# Shaping a minibinder against dephospho-CoA kinase

A tyrosine on a surface loop is the landmark of this site, offering a partner both a ring to lean on and a hydroxyl to hydrogen bond with. It belongs to dephospho-CoA kinase from Desulfurobacteriaceae, the target of an 88-residue helical minibinder. All structures and binding effects here are computed, and nothing has been measured.

Target sequence: MLVGITGNIGSGKSTVSNILKSLGYPVFNADIIGKKVLLKGRRGYKAVVKEFGTEILKEDGEIDTKKLASMVFSDKKSLDKLTSITHPLILEEISFIKRIYTDSIVFVEAAVLFEYGWQELFDFVVLVFAYKGQRFLRASRRFDLKEVIRRESFQLPYGKKLEYSDFLICNTENVLHLKEQVLNLVHYLEELET

Starting binder: SEEDEKEEEKFEKLFEILKEKLAKKGGRVNEQDIFPLLKVLMRAMAAGKEIGSLEDSKDEDARKLAKLEFTEEEREEVRELAESLARQ

The two are predicted to dock like this:
Amino acid sequence: MLVGITGNIGSGKSTVSNILKSLGYPVFNADIIGKKVLLKGRRGYKAVVKEFGTEILKEDGEIDTKKLASMVFSDKKSLDKLTSITHPLILEEISFIKRIYTDSIVFVEAAVLFEYGWQELFDFVVLVFAYKGQRFLRASRRFDLKEVIRRESFQLPYGKKLEYSDFLICNTENVLHLKEQVLNLVHYLEELET
Amino acid sequence: SEEDEKEEEKFEKLFEILKEKLAKKGGRVNEQDIFPLLKVLMRAMAAGKEIGSLEDSKDEDARKLAKLEFTEEEREEVRELAESLARQ
Repeated sequence: MLVGITGNIGSGKSTVSNILKSLGYPVFNADIIGKKVLLKGRRGYKAVVKEFGTEILKEDGEIDTKKLASMVFSDKKSLDKLTSITHPLILEEISFIKRIYTDSIVFVEAAVLFEYGWQELFDFVVLVFAYKGQRFLRASRRFDLKEVIRRESFQLPYGKKLEYSDFLICNTENVLHLKEQVLNLVHYLEELET
Repeated sequence: SEEDEKEEEKFEKLFEILKEKLAKKGGRVNEQDIFPLLKVLMRAMAAGKEIGSLEDSKDEDARKLAKLEFTEEEREEVRELAESLARQ
């Protein structure tokens, strides 16, 4: 069973993922997969370097993913070019994970699962919710306000995600309430597998 | 977008209204119980149904929603929020 974990910036997807890992579940991250397909010698490397030029390379020849992110920051055309190369490769990797874990539960954390229409690949979608004020406060620990606003601008509002989500986790209170909800999730999923 | 921000505000308002109604029943409110009620409410409002008409539903969550006691003001606000969200 391939389970997607999604939610808007600052919702606590990574905290949910960490709890799942501590319970012994395999959890993959779509952003990490995206970086791996861009490693030197991988299929995304040549195409991205051809599209964006060698100025995106570090001294060791690997793609500087921070510099690449900065280049596509405010340019939708550049972002569309990048995603047209990387997303097919990311989806291939997730499809491979799905085939490996046919008889067990595996999670993939994917912040843009709905925005790019990836929900059909997953057997089950978990939506992690928190109020916008909470999400922005939490996200400001990692990003300045301009970057938080930019990242949220690429995400659909929660109301549009509700219909296509199978389970809600609410990160609106404390960590004990969050852990309880993650335990309820895995109990529910284990019963579905039977 | 500005329209996306308004839509998220409506979602948060609706979530809070349902949370408060469940809390008034007494005992501990599990926020995960709100999600099935939200889904049923949005489907019912999209179909032009009234909350009271759900008491005869085969769906257990629809019956739970119908048992919540809304004031007339709350019922109108819930209807407007849910209908607006369902049209997306």

That tyrosine is Tyr131. Every residue discussed with a number above 88 is the target's, and the rest are the binder's. Each trial makes its changes on the running best and is compared with it.

## The two helices and the surface around Leu162

Trial 1, E12K+F15Y+L38V, is predicted to diminish binding sharply. In the starting design, Glu12 and Phe15 on the binder's first helix lie against the target's Phe129 and Tyr131, and Glu12 hydrogen bonds to the Lys132 backbone. Leu38, on the second helix, touches Leu162. The variant has no reliable pose, so a reversed charge, an added hydroxyl and a shorter side chain are all suspects.

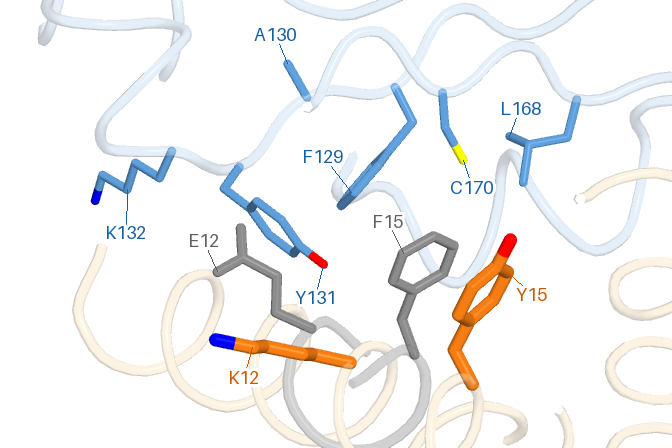
E12K and F15Y near the target's Phe129, Tyr131 and Lys132, with old side chains gray, new ones orange and target residues blue. Only one of the repeated predictions is pictured each time, with dashes for its possible hydrogen bonds; some don't hold up in repeat predictions, and the text doesn't count them.

In trial 2, D4P+F35N+K39N brings a large predicted drop in binding. Phe35 had covered the target's Leu162, Ser165, Phe167 and Leu168, while Lys39 hydrogen bonded to the Ser165 backbone. No dependable pose emerges. Short, polar asparagines probably cover this largely hydrophobic patch poorly, and proline also removes Asp4's salt bridge with Lys160.

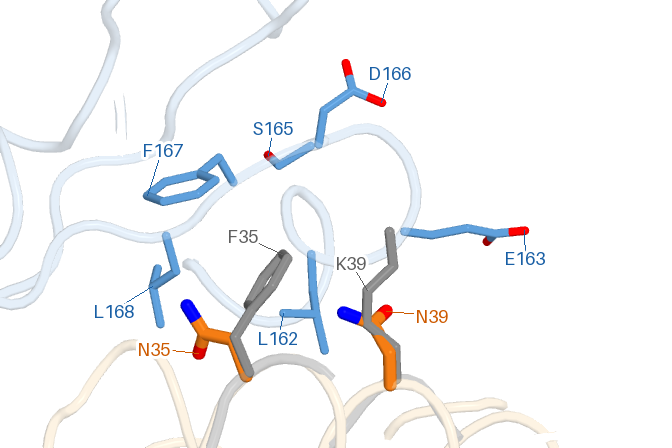
F35N and K39N, laid onto the earlier design's pose, beside the target's Leu162, Ser165 and Phe167.

Trial 3, D4N+E8Q+E31P, is predicted to boost binding. Asn4 stays on the target's Pro157 without the salt bridge to Lys160. Gln8 gives up a salt bridge with Arg135, but ends a like-charge encounter with Glu152, rests on Tyr158 and hydrogen bonds to its backbone. Pro31 trades a hydrogen bond to Thr172 for packing on Gln181, keeps Cys170, and removes a negative charge near Glu173.

Relief from repulsion may outweigh the lost polar contacts, though no single change can take the credit. All three carry forward in the new running best.

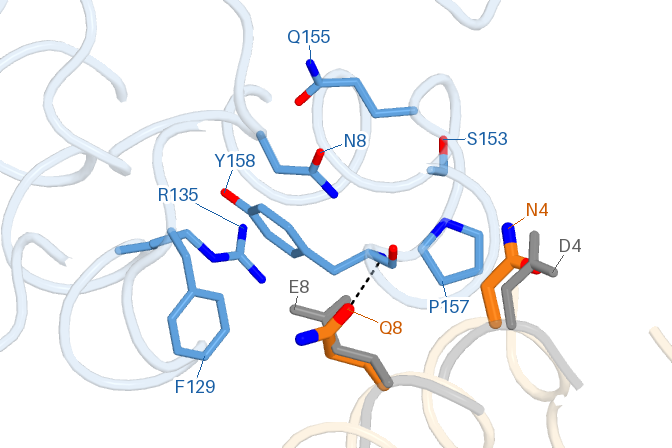
E8Q and D4N near the target's Arg135, Pro157 and Tyr158.

With E7S+F11Y+L38K in trial 4, predicted binding falls steeply. Glu7 had touched the target's Pro157, and Phe11 had nestled among Phe129, Tyr158, Gly159 and Leu162. The variant cannot be placed with confidence. A hydroxyl at position 11 and a charge at 38 may be costly to bury, since both would have to shed water.

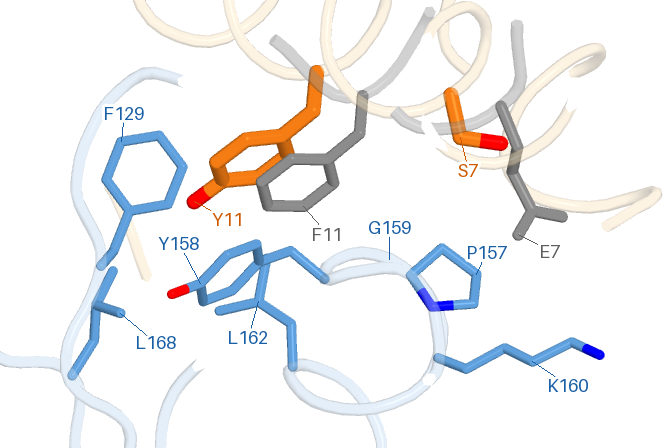
F11Y and E7S beside the target's Phe129, Pro157, Tyr158 and Leu162.

## The charged rim and the Tyr131 loop

Trial 5 makes E5R+R43Y+Q88E, which is predicted to diminish binding. Glu5's salt bridge with the target's Lys132 becomes a meeting of two positive charges. Tyr43 only grazes Glu163, where Arg43 had formed a salt bridge, and Glu88 largely loses Gln88's contact with Lys160. Poorer charge matching along the rim is a reasonable explanation.

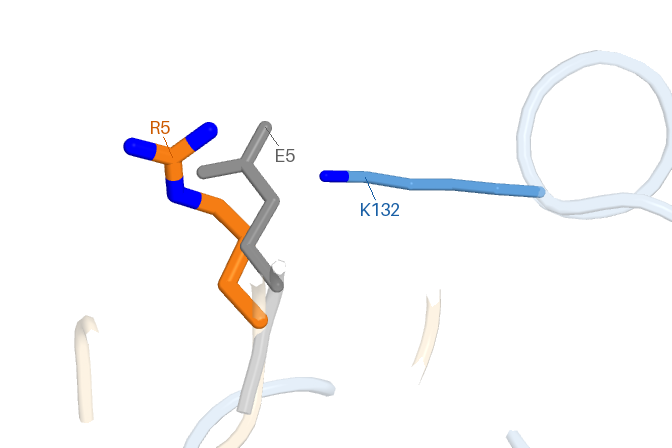
E5R next to the target's Lys132.

For N4E+K39R+V40I, trial 6, the prediction is much weaker binding. Glu4 still touches the target's Pro157, and position 40 makes no lasting contact with either side chain. Arg39 keeps Leu162 but loses lysine's packing on Glu163 and hydrogen bond to the Ser165 backbone. Elsewhere, Glu16 stops packing on Tyr131 and Met42 leaves Leu162. Arginine preserves the charge, but its broader tip may fit less well.

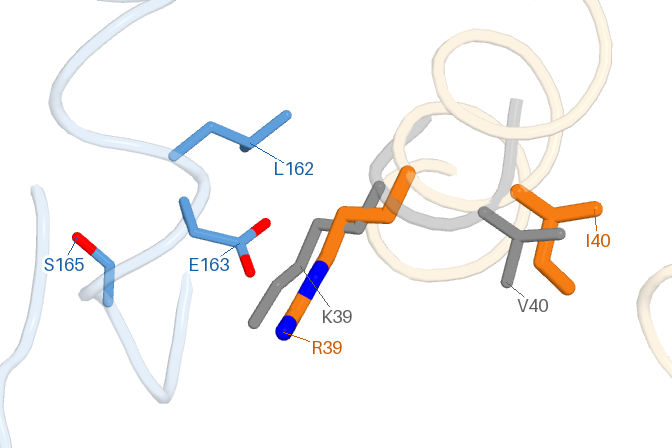
K39R and V40I with the target's Leu162, Glu163 and Ser165.

E12F+E16D+M42K, in trial 7, is predicted to diminish binding greatly. Phe12 still lies on the target's Phe129 and Tyr131, but its ring cannot hydrogen bond to the Lys132 backbone. The shorter Asp16 hardly reaches Tyr131 and loses that hydrogen bond too. Lys42 keeps Leu162 and adds a bond to the Gly159 backbone. Meanwhile Phe15 comes off Phe129 and Tyr131, and Gln8 loses its bond to Tyr158, suggesting that the first helix sits less snugly.

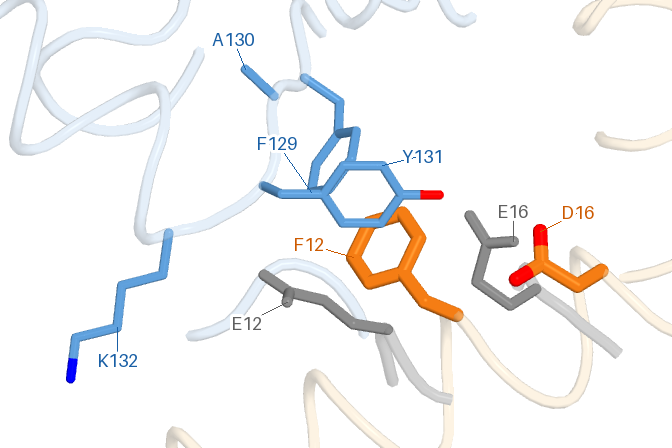
E12F and E16D against the target's Phe129, Tyr131 and Lys132.

## The hydrophobic center and the Phe167 strand

Trial 8, F11Q+E12R+F35M, greatly diminishes predicted binding. It removes the rings facing the target's Phe129 and Phe167, along with the glutamate bonded to the Lys132 backbone, and yields no trustworthy pose. Methionine is hydrophobic but lacks phenylalanine's flat face, and glutamine is polar, so lost packing is a plausible cause.

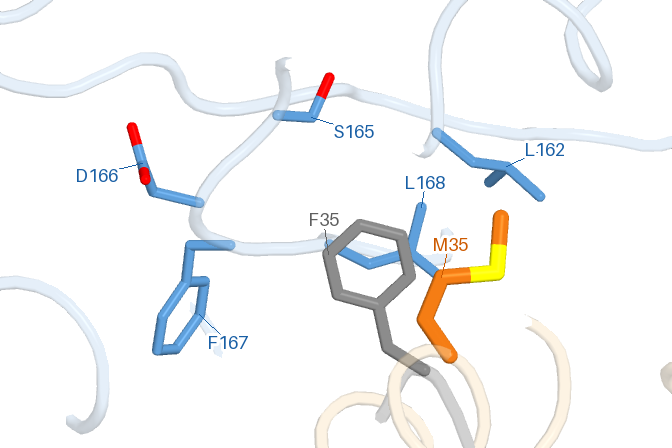
F35M, laid onto the earlier design's pose, near the target's Leu162, Phe167 and Leu168.

A large loss of binding is predicted for trial 9, F11E+F15Q+K39R. Phe11 and Phe15 had shared the target's Phe129, extending toward Leu162 and Cys170 respectively, while Lys39 held the Ser165 backbone. The model settles on no convincing pose. Polar replacements for both rings would probably leave this hydrophobic surface without a suitable partner.

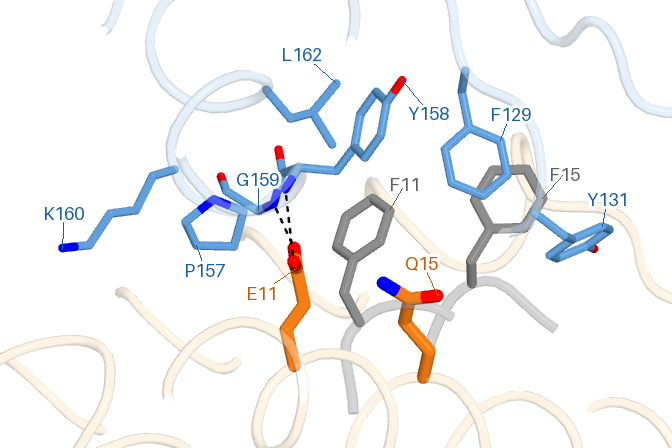
F11E and F15Q near the target's Phe129, Tyr131, Tyr158 and Leu162.

Trial 10 introduces E7R+P31F+Q32I and is predicted to diminish binding heavily. Arg7 keeps the target's Pro157 and reaches Lys160, bringing like charges together. Phe31 adds Glu173 to proline's contacts with Cys170 and Gln181. Ile32 touches Asn184 instead of Phe167, where Gln32 lay, and Met42 loses Leu162. The added bulk apparently does not make up for the repulsion and shifted packing.

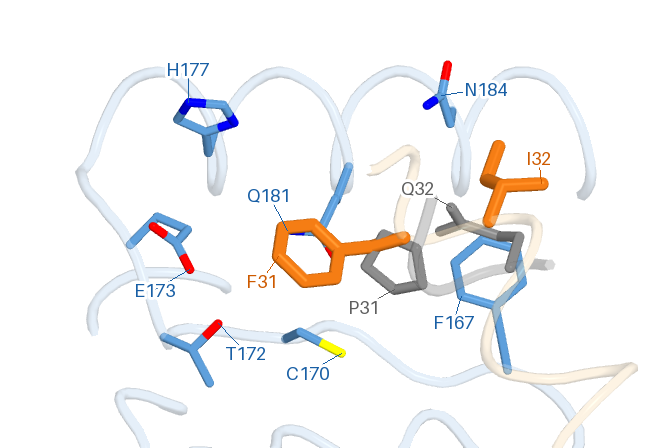
P31F and Q32I near the target's Phe167, Cys170, Glu173, Gln181 and Asn184.

## The second helix and its surroundings

In trial 11, I34L+P36H+E72P is predicted to boost binding. None of these positions touches the target consistently, before or after, and the visible difference is that Met42 moves from the target's Leu162 to Gly159. The contacts do not explain the gain. Replacing a proline within the second helix might steady it, but that change is not tested alone. This variant becomes the running best.

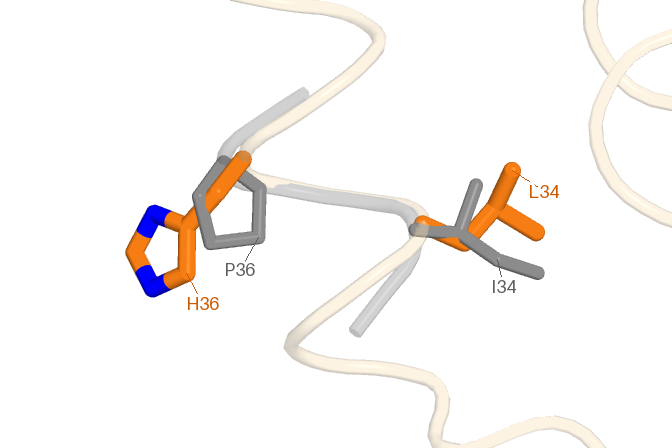
I34L and P36H, with no target residue close enough to be drawn.

Predicted binding drops sharply in trial 12, with E7R+E12F+F35Y. There is no credible pose to inspect. Arg7 may again meet the target's Lys160, and Phe12 cannot make Glu12's hydrogen bond. Tyr35 adds a hydroxyl to a ring that had fitted along Leu162 and Ser165 through Leu168, where there may be little room for one.

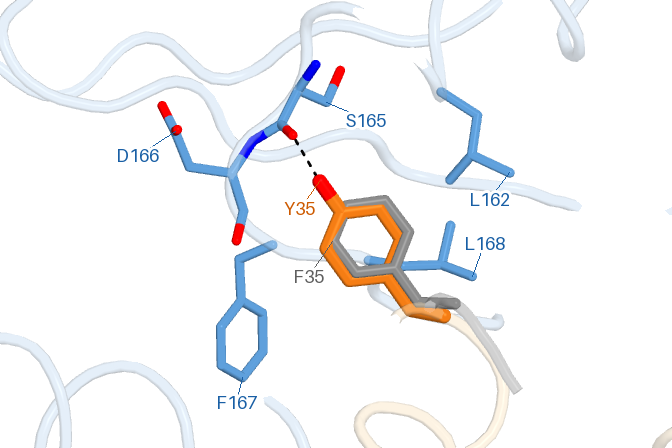
F35Y beside the target's Leu162, Ser165, Asp166, Phe167 and Leu168.

Trial 13, M42F+D56E+K67R, leaves predicted binding about the same. Phe42 rests on the target's Leu162 where methionine touched Gly159, and Glu12 gains a salt bridge with Arg135. Positions 56 and 67 have no regular contact with the target. Position 42 seems to accept either hydrophobic side chain, and the running best is retained.

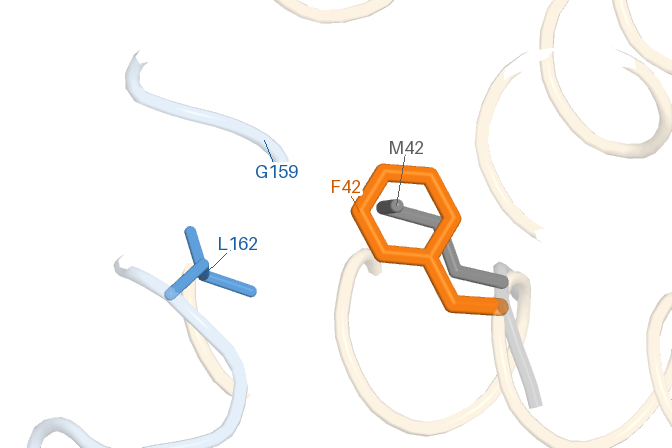
M42F near the target's Gly159 and Leu162.

## Polar contacts along the edges

E16R+R28K+K49R, in trial 14, makes little difference to predicted binding. Arg16 still lies against the target's Tyr131, without glutamate's hydrogen bond. Lys28 lacks Arg28's salt bridge with Glu180, position 49 stays clear of the target, and Met42 loses Gly159. These contacts appear dispensable, perhaps because water can replace polar partners at an edge. The changes are not kept.

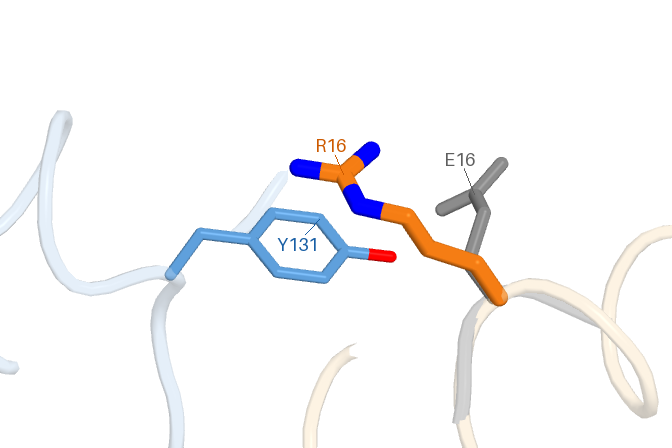
E16R beside the target's Tyr131.

Trial 15, N4D+Q32L+F35Q, is predicted to diminish binding substantially. Asp4 stays on the target's Pro157. Leu32 keeps Phe167 but loses the hydrogen bond that Gln32 makes to the Leu168 backbone in the running best, and Met42 slips off Gly159. Gln35 still touches Leu162, Phe167 and Leu168, and even hydrogen bonds to the backbones of Ser165 and Leu168. Those new bonds seem a poor exchange for an aromatic ring's coverage.

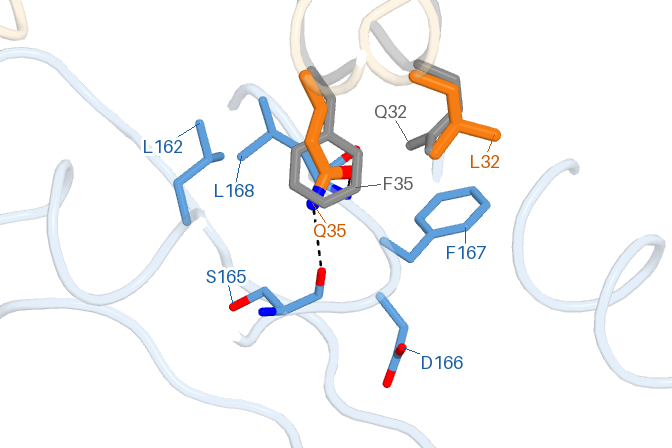
F35Q and Q32L along the target's Leu162, Ser165, Phe167 and Leu168.

With E7L+Q8H+E12R, trial 16 is predicted to bind far more weakly. Leu7 keeps the target's Pro157, though Asn4 loses it. His8 leaves Tyr158 to touch Pro157 and hydrogen bond with Glu152. Arg12 retains Tyr131 but loses Phe129 and the bond to the Lys132 backbone. Giving up both backbone hydrogen bonds plausibly loosens the first helix.

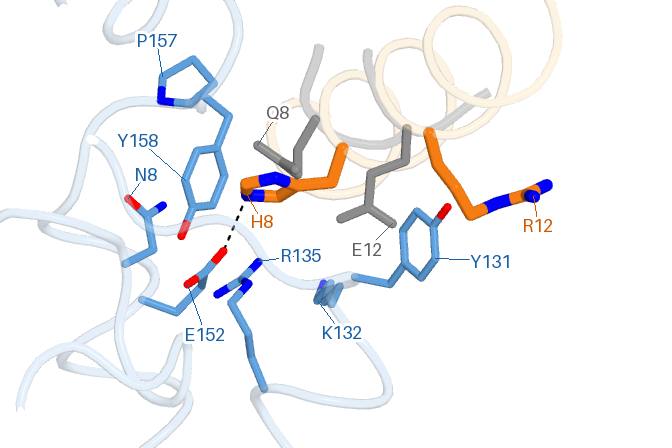
Q8H and E12R near the target's Tyr131, Lys132, Glu152, Pro157 and Tyr158.

## What this target wants from a binder

The overall best comes from trial 11 and carries D4N+E8Q+E31P+I34L+P36H+E72P. It is predicted to bind far better than the starting design, with a confidently modelled interface.

Final binder: SEENEKEQEKFEKLFEILKEKLAKKGGRVNPQDLFHLLKVLMRAMAAGKEIGSLEDSKDEDARKLAKLEFTPEEREEVRELAESLARQ

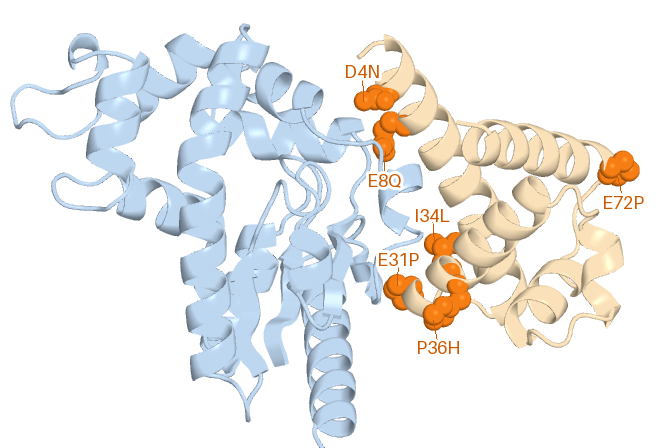
The final complex, with the target pale blue, the binder pale orange and side chains that differ from the start shown as orange spheres.

Since changes always come in groups, advice on any one position is an inference. The predictions favor phenylalanine at binder positions 11, 15 and 35, covering the target's Phe129, Tyr131, Tyr158, Leu162, Phe167 and Leu168. Every variant replacing one of these rings, even with tyrosine, has much weaker predicted binding.

Around that center, they favor side chains that hydrogen bond to the target's backbone: Gln8 to Tyr158, Glu12 to Lys132, Gln32 to Leu168 and Lys39 to Ser165. At the rim, they favor Glu5 and Arg43 as opposite charges for Lys132 and Glu163, with uncharged residues at 4, 8 and 31. Positions 16, 28 and 42 look more tolerant.

The predictions argue against positive charges facing Lys132 or Lys160, against valine or lysine in place of Leu38, and against trading the central rings for polar side chains, even ones that add hydrogen bonds.